The starting design, an 87-residue minibinder, lay with its first and third helices against a largely loop-built surface of a VOC domain-containing protein from Actinomycetes. All structures and outcomes described here were predicted computationally, and none was tested by experiment.

Target sequence: MPAELTTVVLDCADPAALAAFYAKALGWEVTSTDDDTVQLGGGPVGLGFQRVAGYRGPAWPDAAKHAHFDLRVGDLAGAVEEFLTLGAIKPDFQPGGGDWTVLQDPEGHLFCLAEG

Starting binder sequence: GGGRLMTREEAEERIFELHRLFKELFLNDDDFTRDDFKEIVEEVYEEIRERSGGNERILAMFRLAASMMLRHFRRMRERRRRRRRRR

This is the structural model for those sequences.
Amino acid sequence: MPAELTTVVLDCADPAALAAFYAKALGWEVTSTDDDTVQLGGGPVGLGFQRVAGYRGPAWPDAAKHAHFDLRVGDLAGAVEEFLTLGAIKPDFQPGGGDWTVLQDPEGHLFCLAEG
Amino acid sequence: GGGRLMTREEAEERIFELHRLFKELFLNDDDFTRDDFKEIVEEVYEEIRERSGGNERILAMFRLAASMMLRHFRRMRERRRRRRRRR
């Protein structure tokens, strides 16, 4: 029987702060909290945030970059500015050449923005 | 010469050149295939491997960029094809 994807979980140093970043960025809401976890809902799957002491995000660029989100936006340049205001970081290496933009969330997790 | 190794900045410039090439090919050449893409990437990978002295950080950067180009440009081409079909 095929499995059902219900939640993607991000390890992080500060689950509350990171969940707040994604809640604002995606328009999603916190659905639960524990001492070490936060959950967001409101999209096609849940996002979870699990505290890991001393968490350090992946490097960019790096062979060890395992997974990232792709986010569709209506206006790439405007969305990039908005994400930076929310606390994202734009790394120097941008293989997208203006057609897509690689960003890091405040904990260093990578995601791409593209118009669609 | 053969004693000077490619810098990270030079590798990034080469990657930007490929981005422009693949954007043109994916979006404007309906006969351009994934196998064609792979052949070009393999040639440039070997160029970068030789020029960088096998630098693993530079090679990882190149492979990552090439993978992203394939994914994003294929999506862009498919969106253009769907818009043309909706007429």
């Amino acid at each position: 029987m095929p499995a059902e994807l219900t939640t993607v979980v991000l390890d992080c140093a500060d689950p509350a702060a990171l969940a707040a970043f994604y809640a604002k960025a995606l328009g999603w809401e916190v659905t639960s909290t524990d001492d070490d976890t936060v959950q967001l809902g409101g999209g096609p799957v849940g996002l979870g945030f699990q505290r890991v002491a001393g968490y350090r995000g992946p490097a960019w660029p790096d062979a060890a970059k395992h997974a990232h989100f792709d986010l569709r936006v209506g206006d790439l340049a405007g969305a990039v500015e908005e994400f930076l205001t929310l606390g994202a970081i734009k790394p120097d290496f941008q293989p997208g050449g203006g057609d897509w933009t690689v960003l890091q969330d405040p904990e260093g997790h990578l995601f791409c923005l593209a118009e669609g | 010469g053969g004693g000077r190794l490619m810098t990270r900045e030079e590798a990034e410039e080469r990657i930007f050149e490929l981005h422009r090439l693949f954007k043109e090919l994916f979006l404007n050449d309906d006969d351009f295939t994934r196998d064609d893409f792979k052949e070009i990437v393999e040639e440039v990978y070997e160029e970068i491997r030789e020029r960088s002295g096998g630098n693993e950080r530079i090679l990882a950067m190149f492979r990552l960029a090439a993978s992203m180009m394939l994914r994003h440009f294929r999506r862009m081409r498919e969106r253009r094809r769907r818009r043309r079909r909706r007429r």

On binder helix 1, E12 and I15 rested on target F93, H19 lay along the target loop from G96 to W100, and K23 paired with target D99. Helix 3 set A60, M61 and L64 against the target loop around P61, and gathered M68, M69, H72 and F73 around target W100. Binder R71 and R75 formed salt bridges with D70 on a target strand.

The first step was K23R+R79M. Binder K23 had formed a salt bridge with target D99, and R79 a hydrogen bond to the backbone of target E115. The predicted effect was neutral, so the starting design was retained. R23 preserved the salt bridge, while M79, unable to donate a side-chain hydrogen bond, leaned on target G116.

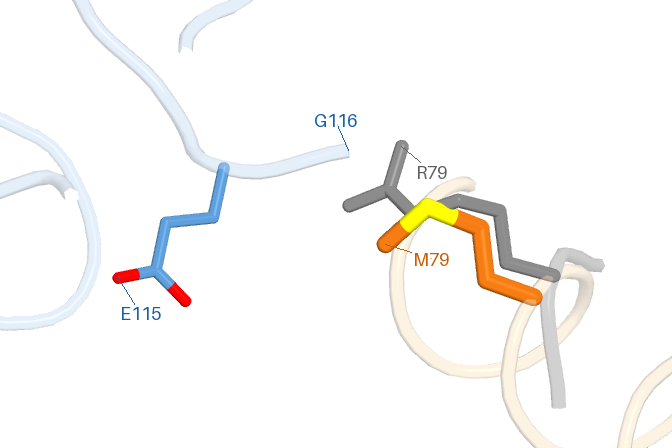
Binder R79M beside target E115 and G116, with the old side chain in gray, the new one in orange and target residues in blue. Only one of the repeated predictions is pictured each time, with dashes for its possible hydrogen bonds; the text counts only contacts that most of the models share.

E12D+A60I altered a binder glutamate resting on target F93 and an alanine touching target A63. The pair was superior by the score and was carried forward. The shorter D12 only grazed F93, whereas I60 spread across target P61, D62 and A63. Fuller coverage of that loop by a larger nonpolar side chain was the likely benefit, although the substitutions were not tested separately.

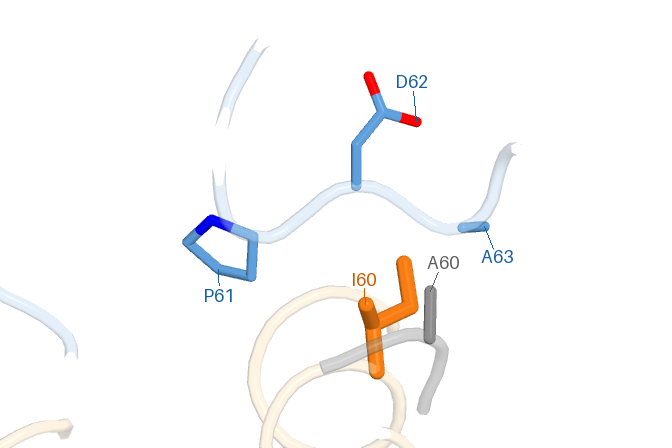
Binder A60I with target P61, D62 and A63.

K23N then replaced the helix 1 lysine that lay against target D99 and paired with its charge. The predicted effect was strongly negative. N23 still hydrogen-bonded to D99, but the salt bridge was gone, and binder F73 lost its contact with target W100. A short, neutral amide apparently could not stand in for a long, positive side chain.

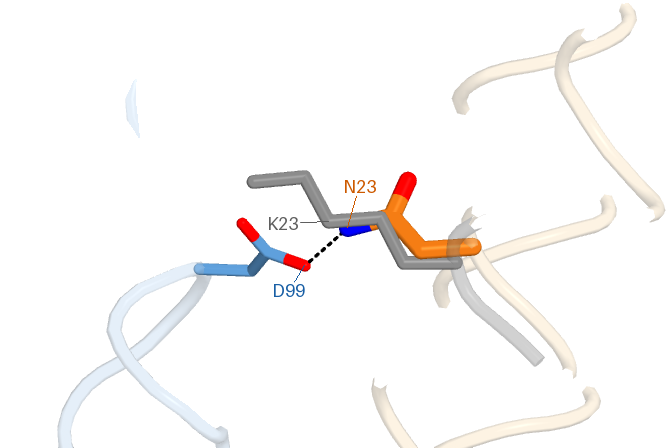
Binder K23N with target D99.

On helix 3, F73V exchanged the ring resting on target W100 for a small, branched side chain. This variant was inferior by the score. V73 made no lasting contact with the target, which suggested that hydrophobic character was insufficient without the reach to meet the tryptophan.

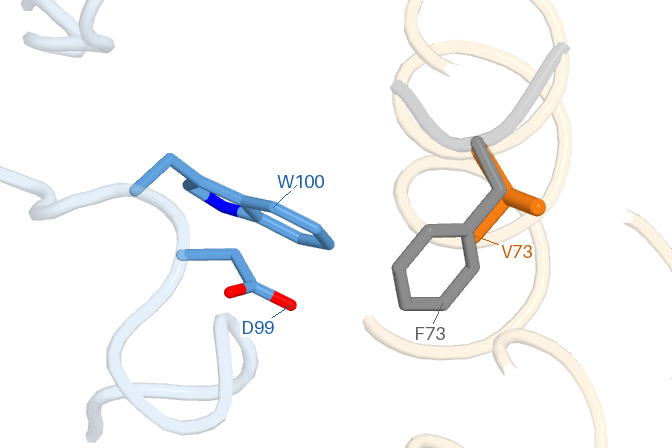
Binder F73V near target D99 and W100.

The next step, D12P, changed the binder aspartate that only brushed target F93. The score was essentially unchanged, and D12 stayed. P12 had no persistent target contact. Proline often disturbs helices, so its tolerance suggested that the interface depended little on this position.

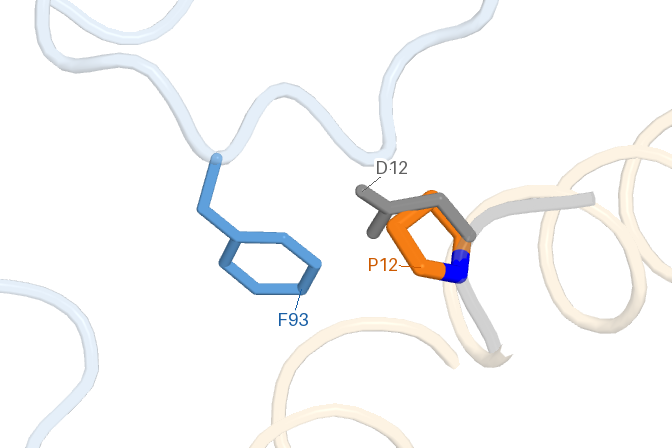
Binder D12P near target F93.

Binder A65 lay at the edge of contact with target F93 and P95, and A65N enlarged it to an amide. By the score, the result was far inferior to the best design so far. The binder could no longer be placed reliably on the target, leaving no contacts to interpret. One possibility was that asparagine did not fit the space between helix and loop.

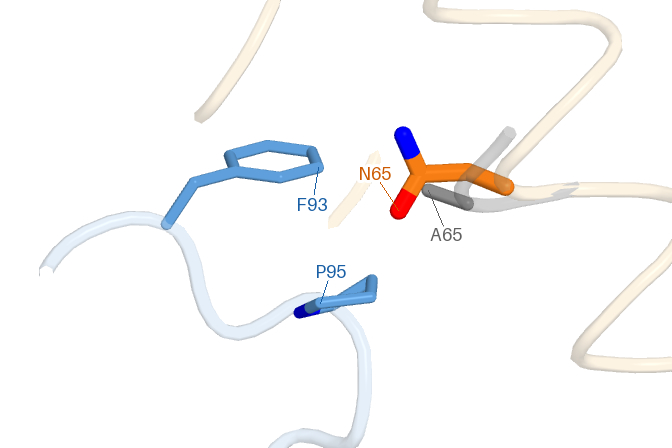
Binder A65N with target F93 and P95.

K23R+M68A+R79V touched three parts of the binder. K23 had paired with target D99, M68 had nestled among target W60, P95, W100 and V102, and R79 had by now only skimmed target E115 and G116. The predicted effect was negative. R23 kept the salt bridge, A68 reached only W100, and V79 had no stable partner; binder R75 also traded its salt bridge with target D70 for a hydrogen bond to the E115 backbone. Space left empty at position 68 was a plausible cause, though not an isolated one.

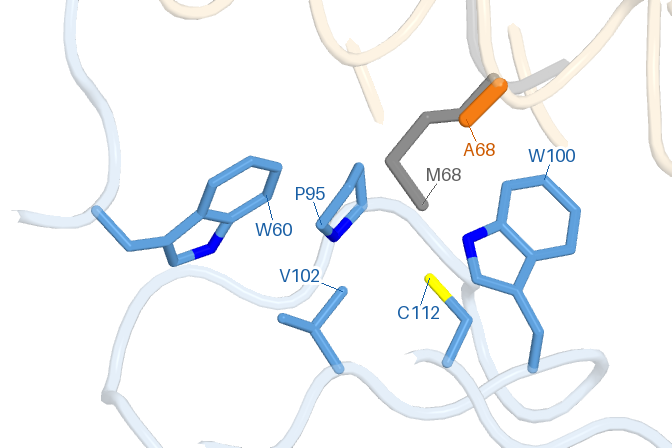
Binder M68A among target W60, P95, W100, V102 and C112.

A65S returned to the binder alanine lying just beside target F93 and P95. Its predicted effect was negligible, and alanine was kept. Serine touched the same residues just as lightly. Set against A65N, this suggested that the position could accept some polarity provided the side chain remained small.

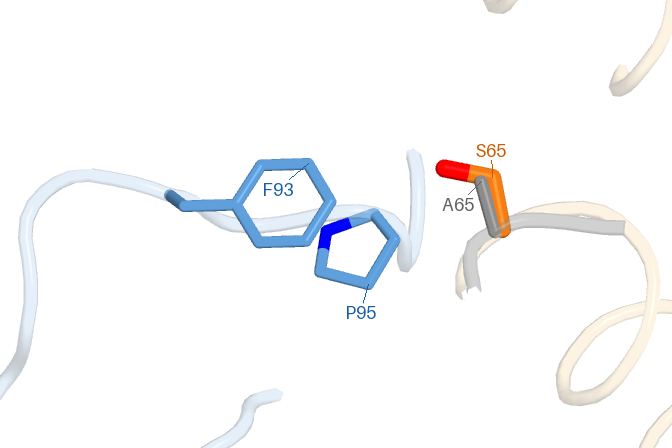
Binder A65S with target F93 and P95.

In M69L+F73N, both original binder residues had pressed against target W100. The combination proved far inferior by the score. L69 maintained that contact, but N73 made no consistent contact with the target. The resemblance to F73V pointed toward the missing ring, although a contribution from leucine could not be excluded.

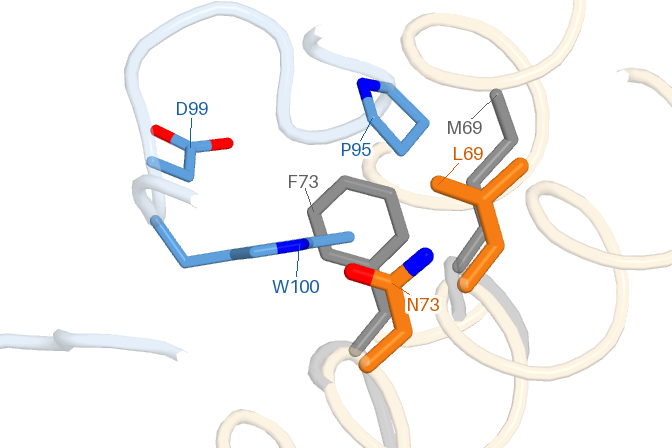
Binder M69L+F73N with target P95, D99 and W100.

K23R was next made alone, at the binder lysine paired with target D99. The score hardly moved, and lysine remained. Arginine reproduced both the packing and the salt bridge. Together with K23N, this implied that a long, positively charged side chain mattered more than the particular group carrying the charge.

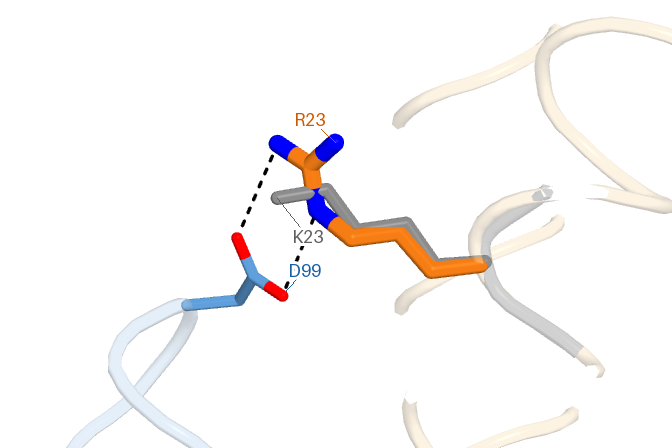
Binder K23R with target D99.

L64I+M76Y changed a binder leucine seated on target W60, P61 and F93, and a methionine in marginal contact with target D99 and W100. The predicted effect was neutral, and neither substitution was adopted. I64 kept the leucine's partners, as an isomer might, while Y76 hydrogen-bonded to the backbone of D99. That added bond brought no evident net advantage.

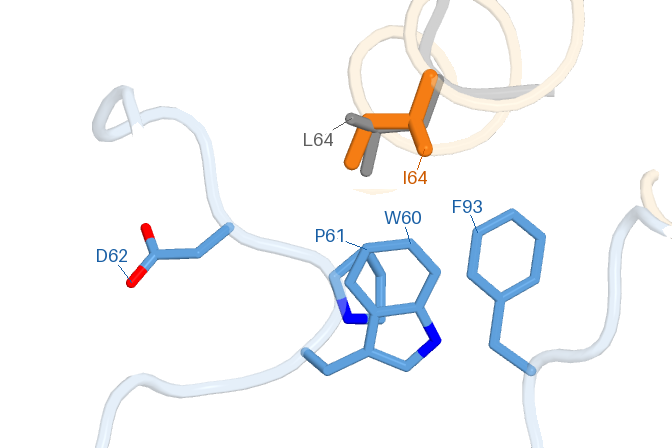
Binder L64I with target W60, P61, D62 and F93.

H19F replaced the binder histidine that lay along target G96, G97, D99 and W100 and hydrogen-bonded to D99 and the G96 backbone. The variant was about level with the best design so far, which was retained. F19 covered G96, G97 and D99 without those bonds, while binder H72 gained a hydrogen bond to D99. Ring packing and this new bond may have offset the loss.

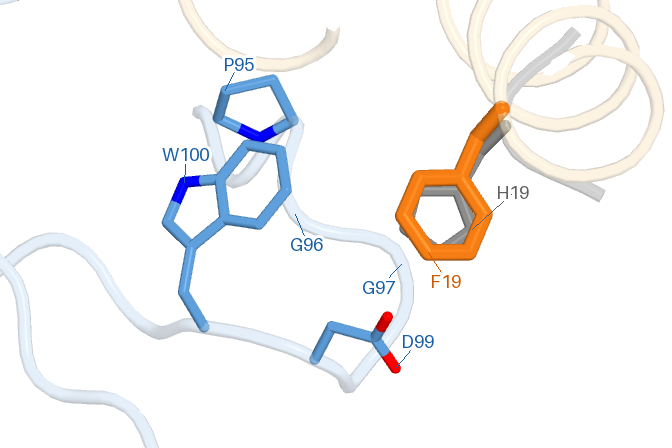
Binder H19F with target P95, G96, G97, D99 and W100.

M68Q introduced an amide where the binder methionine had contacted target W60, P95, W100 and V102. The predicted effect was positive, and this became the best design so far. Q68 still lay against both tryptophans and added a hydrogen bond to W100, while binder A65 settled onto P95. Glutamine is close to methionine in length, so it probably preserved the useful packing while supplying a polar partner for W100.

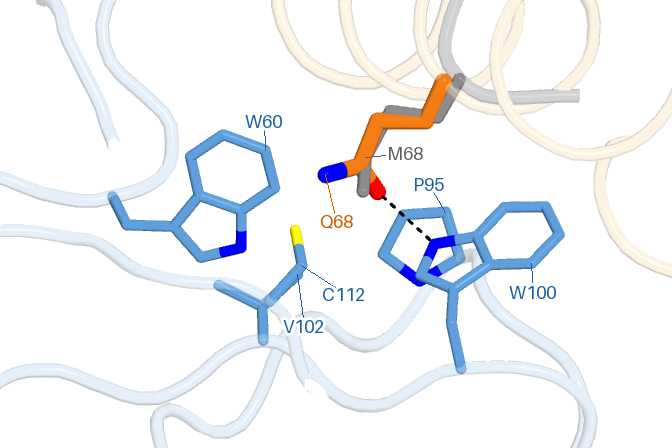
Binder M68Q among target W60, P95, W100, V102 and C112.

The following step was R8E+H19F+F73Y. Binder R8 had formed a salt bridge with target D92, H19 had hydrogen-bonded to target D99 and the backbone of P95 and G96, and F73 had rested on target W100. A strongly negative predicted effect followed. E8 lost contact with the target, F19 kept its packing without the hydrogen bonds, and Y73 stayed on W100 while bonding to D99. Because H19F had been neutral in an earlier background, the charge reversal near D92 or the added hydroxyl seemed likelier causes, but they could not be separated.

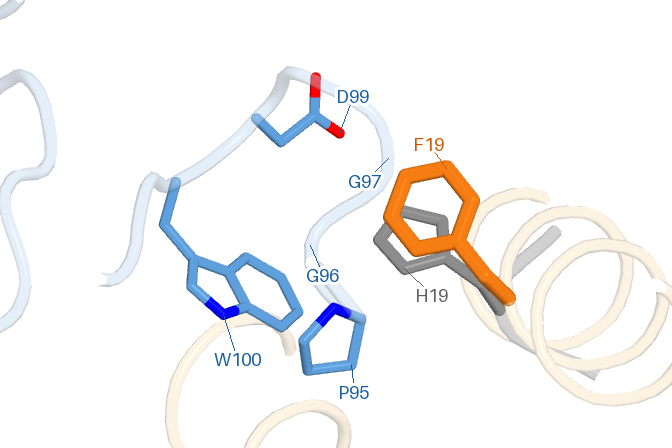
Binder H19F, one of this step's substitutions, with target P95, G96, G97, D99 and W100.

F16D+H19R+R63E changed the same loop-bound histidine, along with binder F16, which grazed target G97, and binder R63, which had no regular target partner. The variant was superior by the score, and all three substitutions were carried forward. R19 lay over target G96 and G97 and formed a salt bridge with D99, and binder I15 gained contact with target P95. Neither D16 nor E63 engaged the target steadily. A second positive charge at D99 was the most direct explanation, though the acidic residues may have helped indirectly.

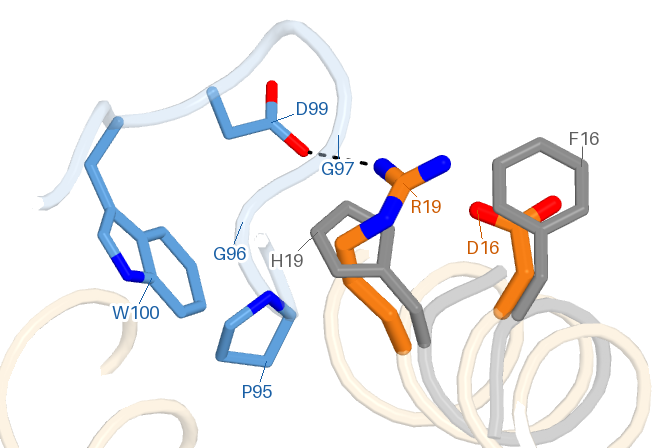
Binder F16D+H19R with target P95, G96, G97, D99 and W100.

I60A+Q68M+R71H combined two reversions with a new substitution. Binder I60 had covered target D62 and A63, Q68 had contacted target W60 and W100, and R71 had made a hydrogen bond to target H68 and a salt bridge with target D70. The predicted effect was negative. A60 scarcely reached A63, M68 regained target V102 but lacked the hydrogen bond to W100, and H71 made only a hydrogen bond to D70. Any of these losses could have contributed.

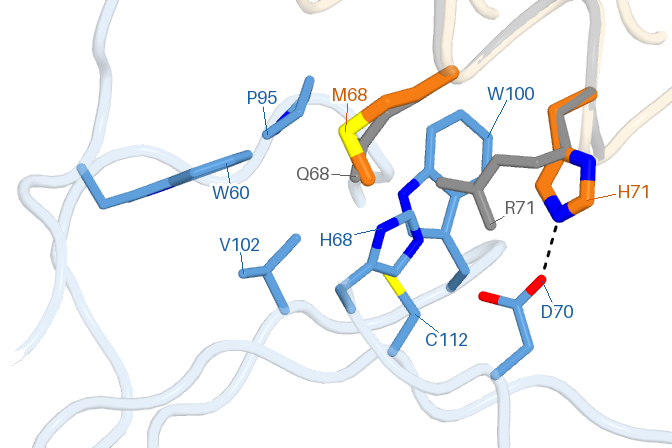
Binder Q68M+R71H with target W60, H68, D70, P95, W100, V102 and C112.

Q68W+F73H replaced the binder glutamine that touched target W60 and bonded to W100, and the phenylalanine lying on target D99 and W100. It was far inferior by the score. W68 reached target W60, H68, W100, V102 and C112, but H73 had no lasting contact. Binder I15 also came away from target F93 and P95, and binder A65 from P95. The bulky indole may have wedged the surfaces apart, although losing F73 had already been costly on its own.

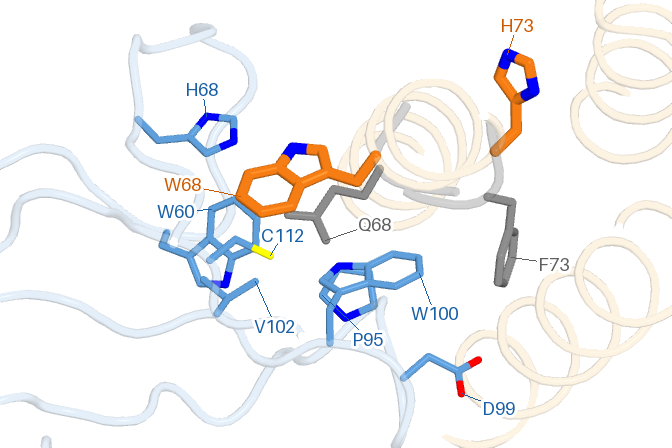
Binder Q68W+F73H with target W60, H68, P95, D99, W100, V102 and C112.

The best design overall was therefore E12D+F16D+H19R+A60I+R63E+M68Q. It was far superior to the starting design by the score, and its interface was predicted with confidence.

Final binder sequence: GGGRLMTREEADERIDELRRLFKELFLNDDDFTRDDFKEIVEEVYEEIRERSGGNERILIMFELAASQMLRHFRRMRERRRRRRRRR

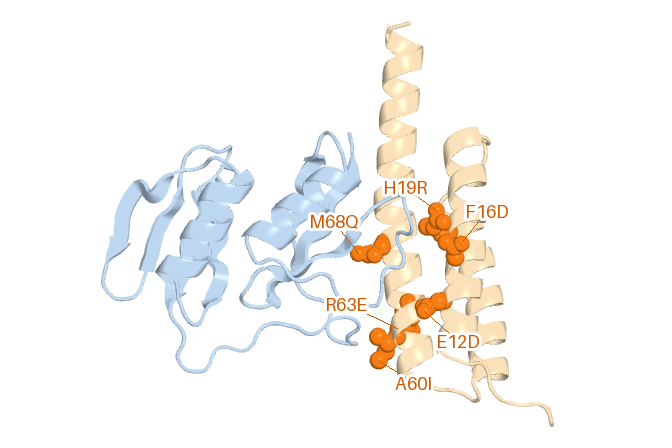
The final complex, with the target in pale blue, the binder in pale orange and side chains that differ from the start as orange spheres.

Taken together, the predictions favored a binder that surrounded target W100 and met the nearby aspartates with positive charge. On helix 3, this meant phenylalanine at binder position 73 and glutamine at 68, which combined packing with a hydrogen bond, supported by M69 and H72. Nonpolar binder residues at 60, 61 and 64 covered the target loop from W60 to A63, while binder I15 and a small residue at 65, alanine or serine, faced target F93 and P95. Lysine or arginine at binder position 23 suited target D99, joined in the best design by R19, and binder R8 and R71 paired with target D92 and D70, respectively. Binder positions 12, 76 and 79 appeared more permissive.

The predictions disfavored asparagine at binder positions 23 and 65 and valine at 73. On the weaker evidence of combined substitutions, they also argued against the other replacements tried for F73, a very small or very bulky residue at 68, a negative charge at 8, and histidine in place of R71.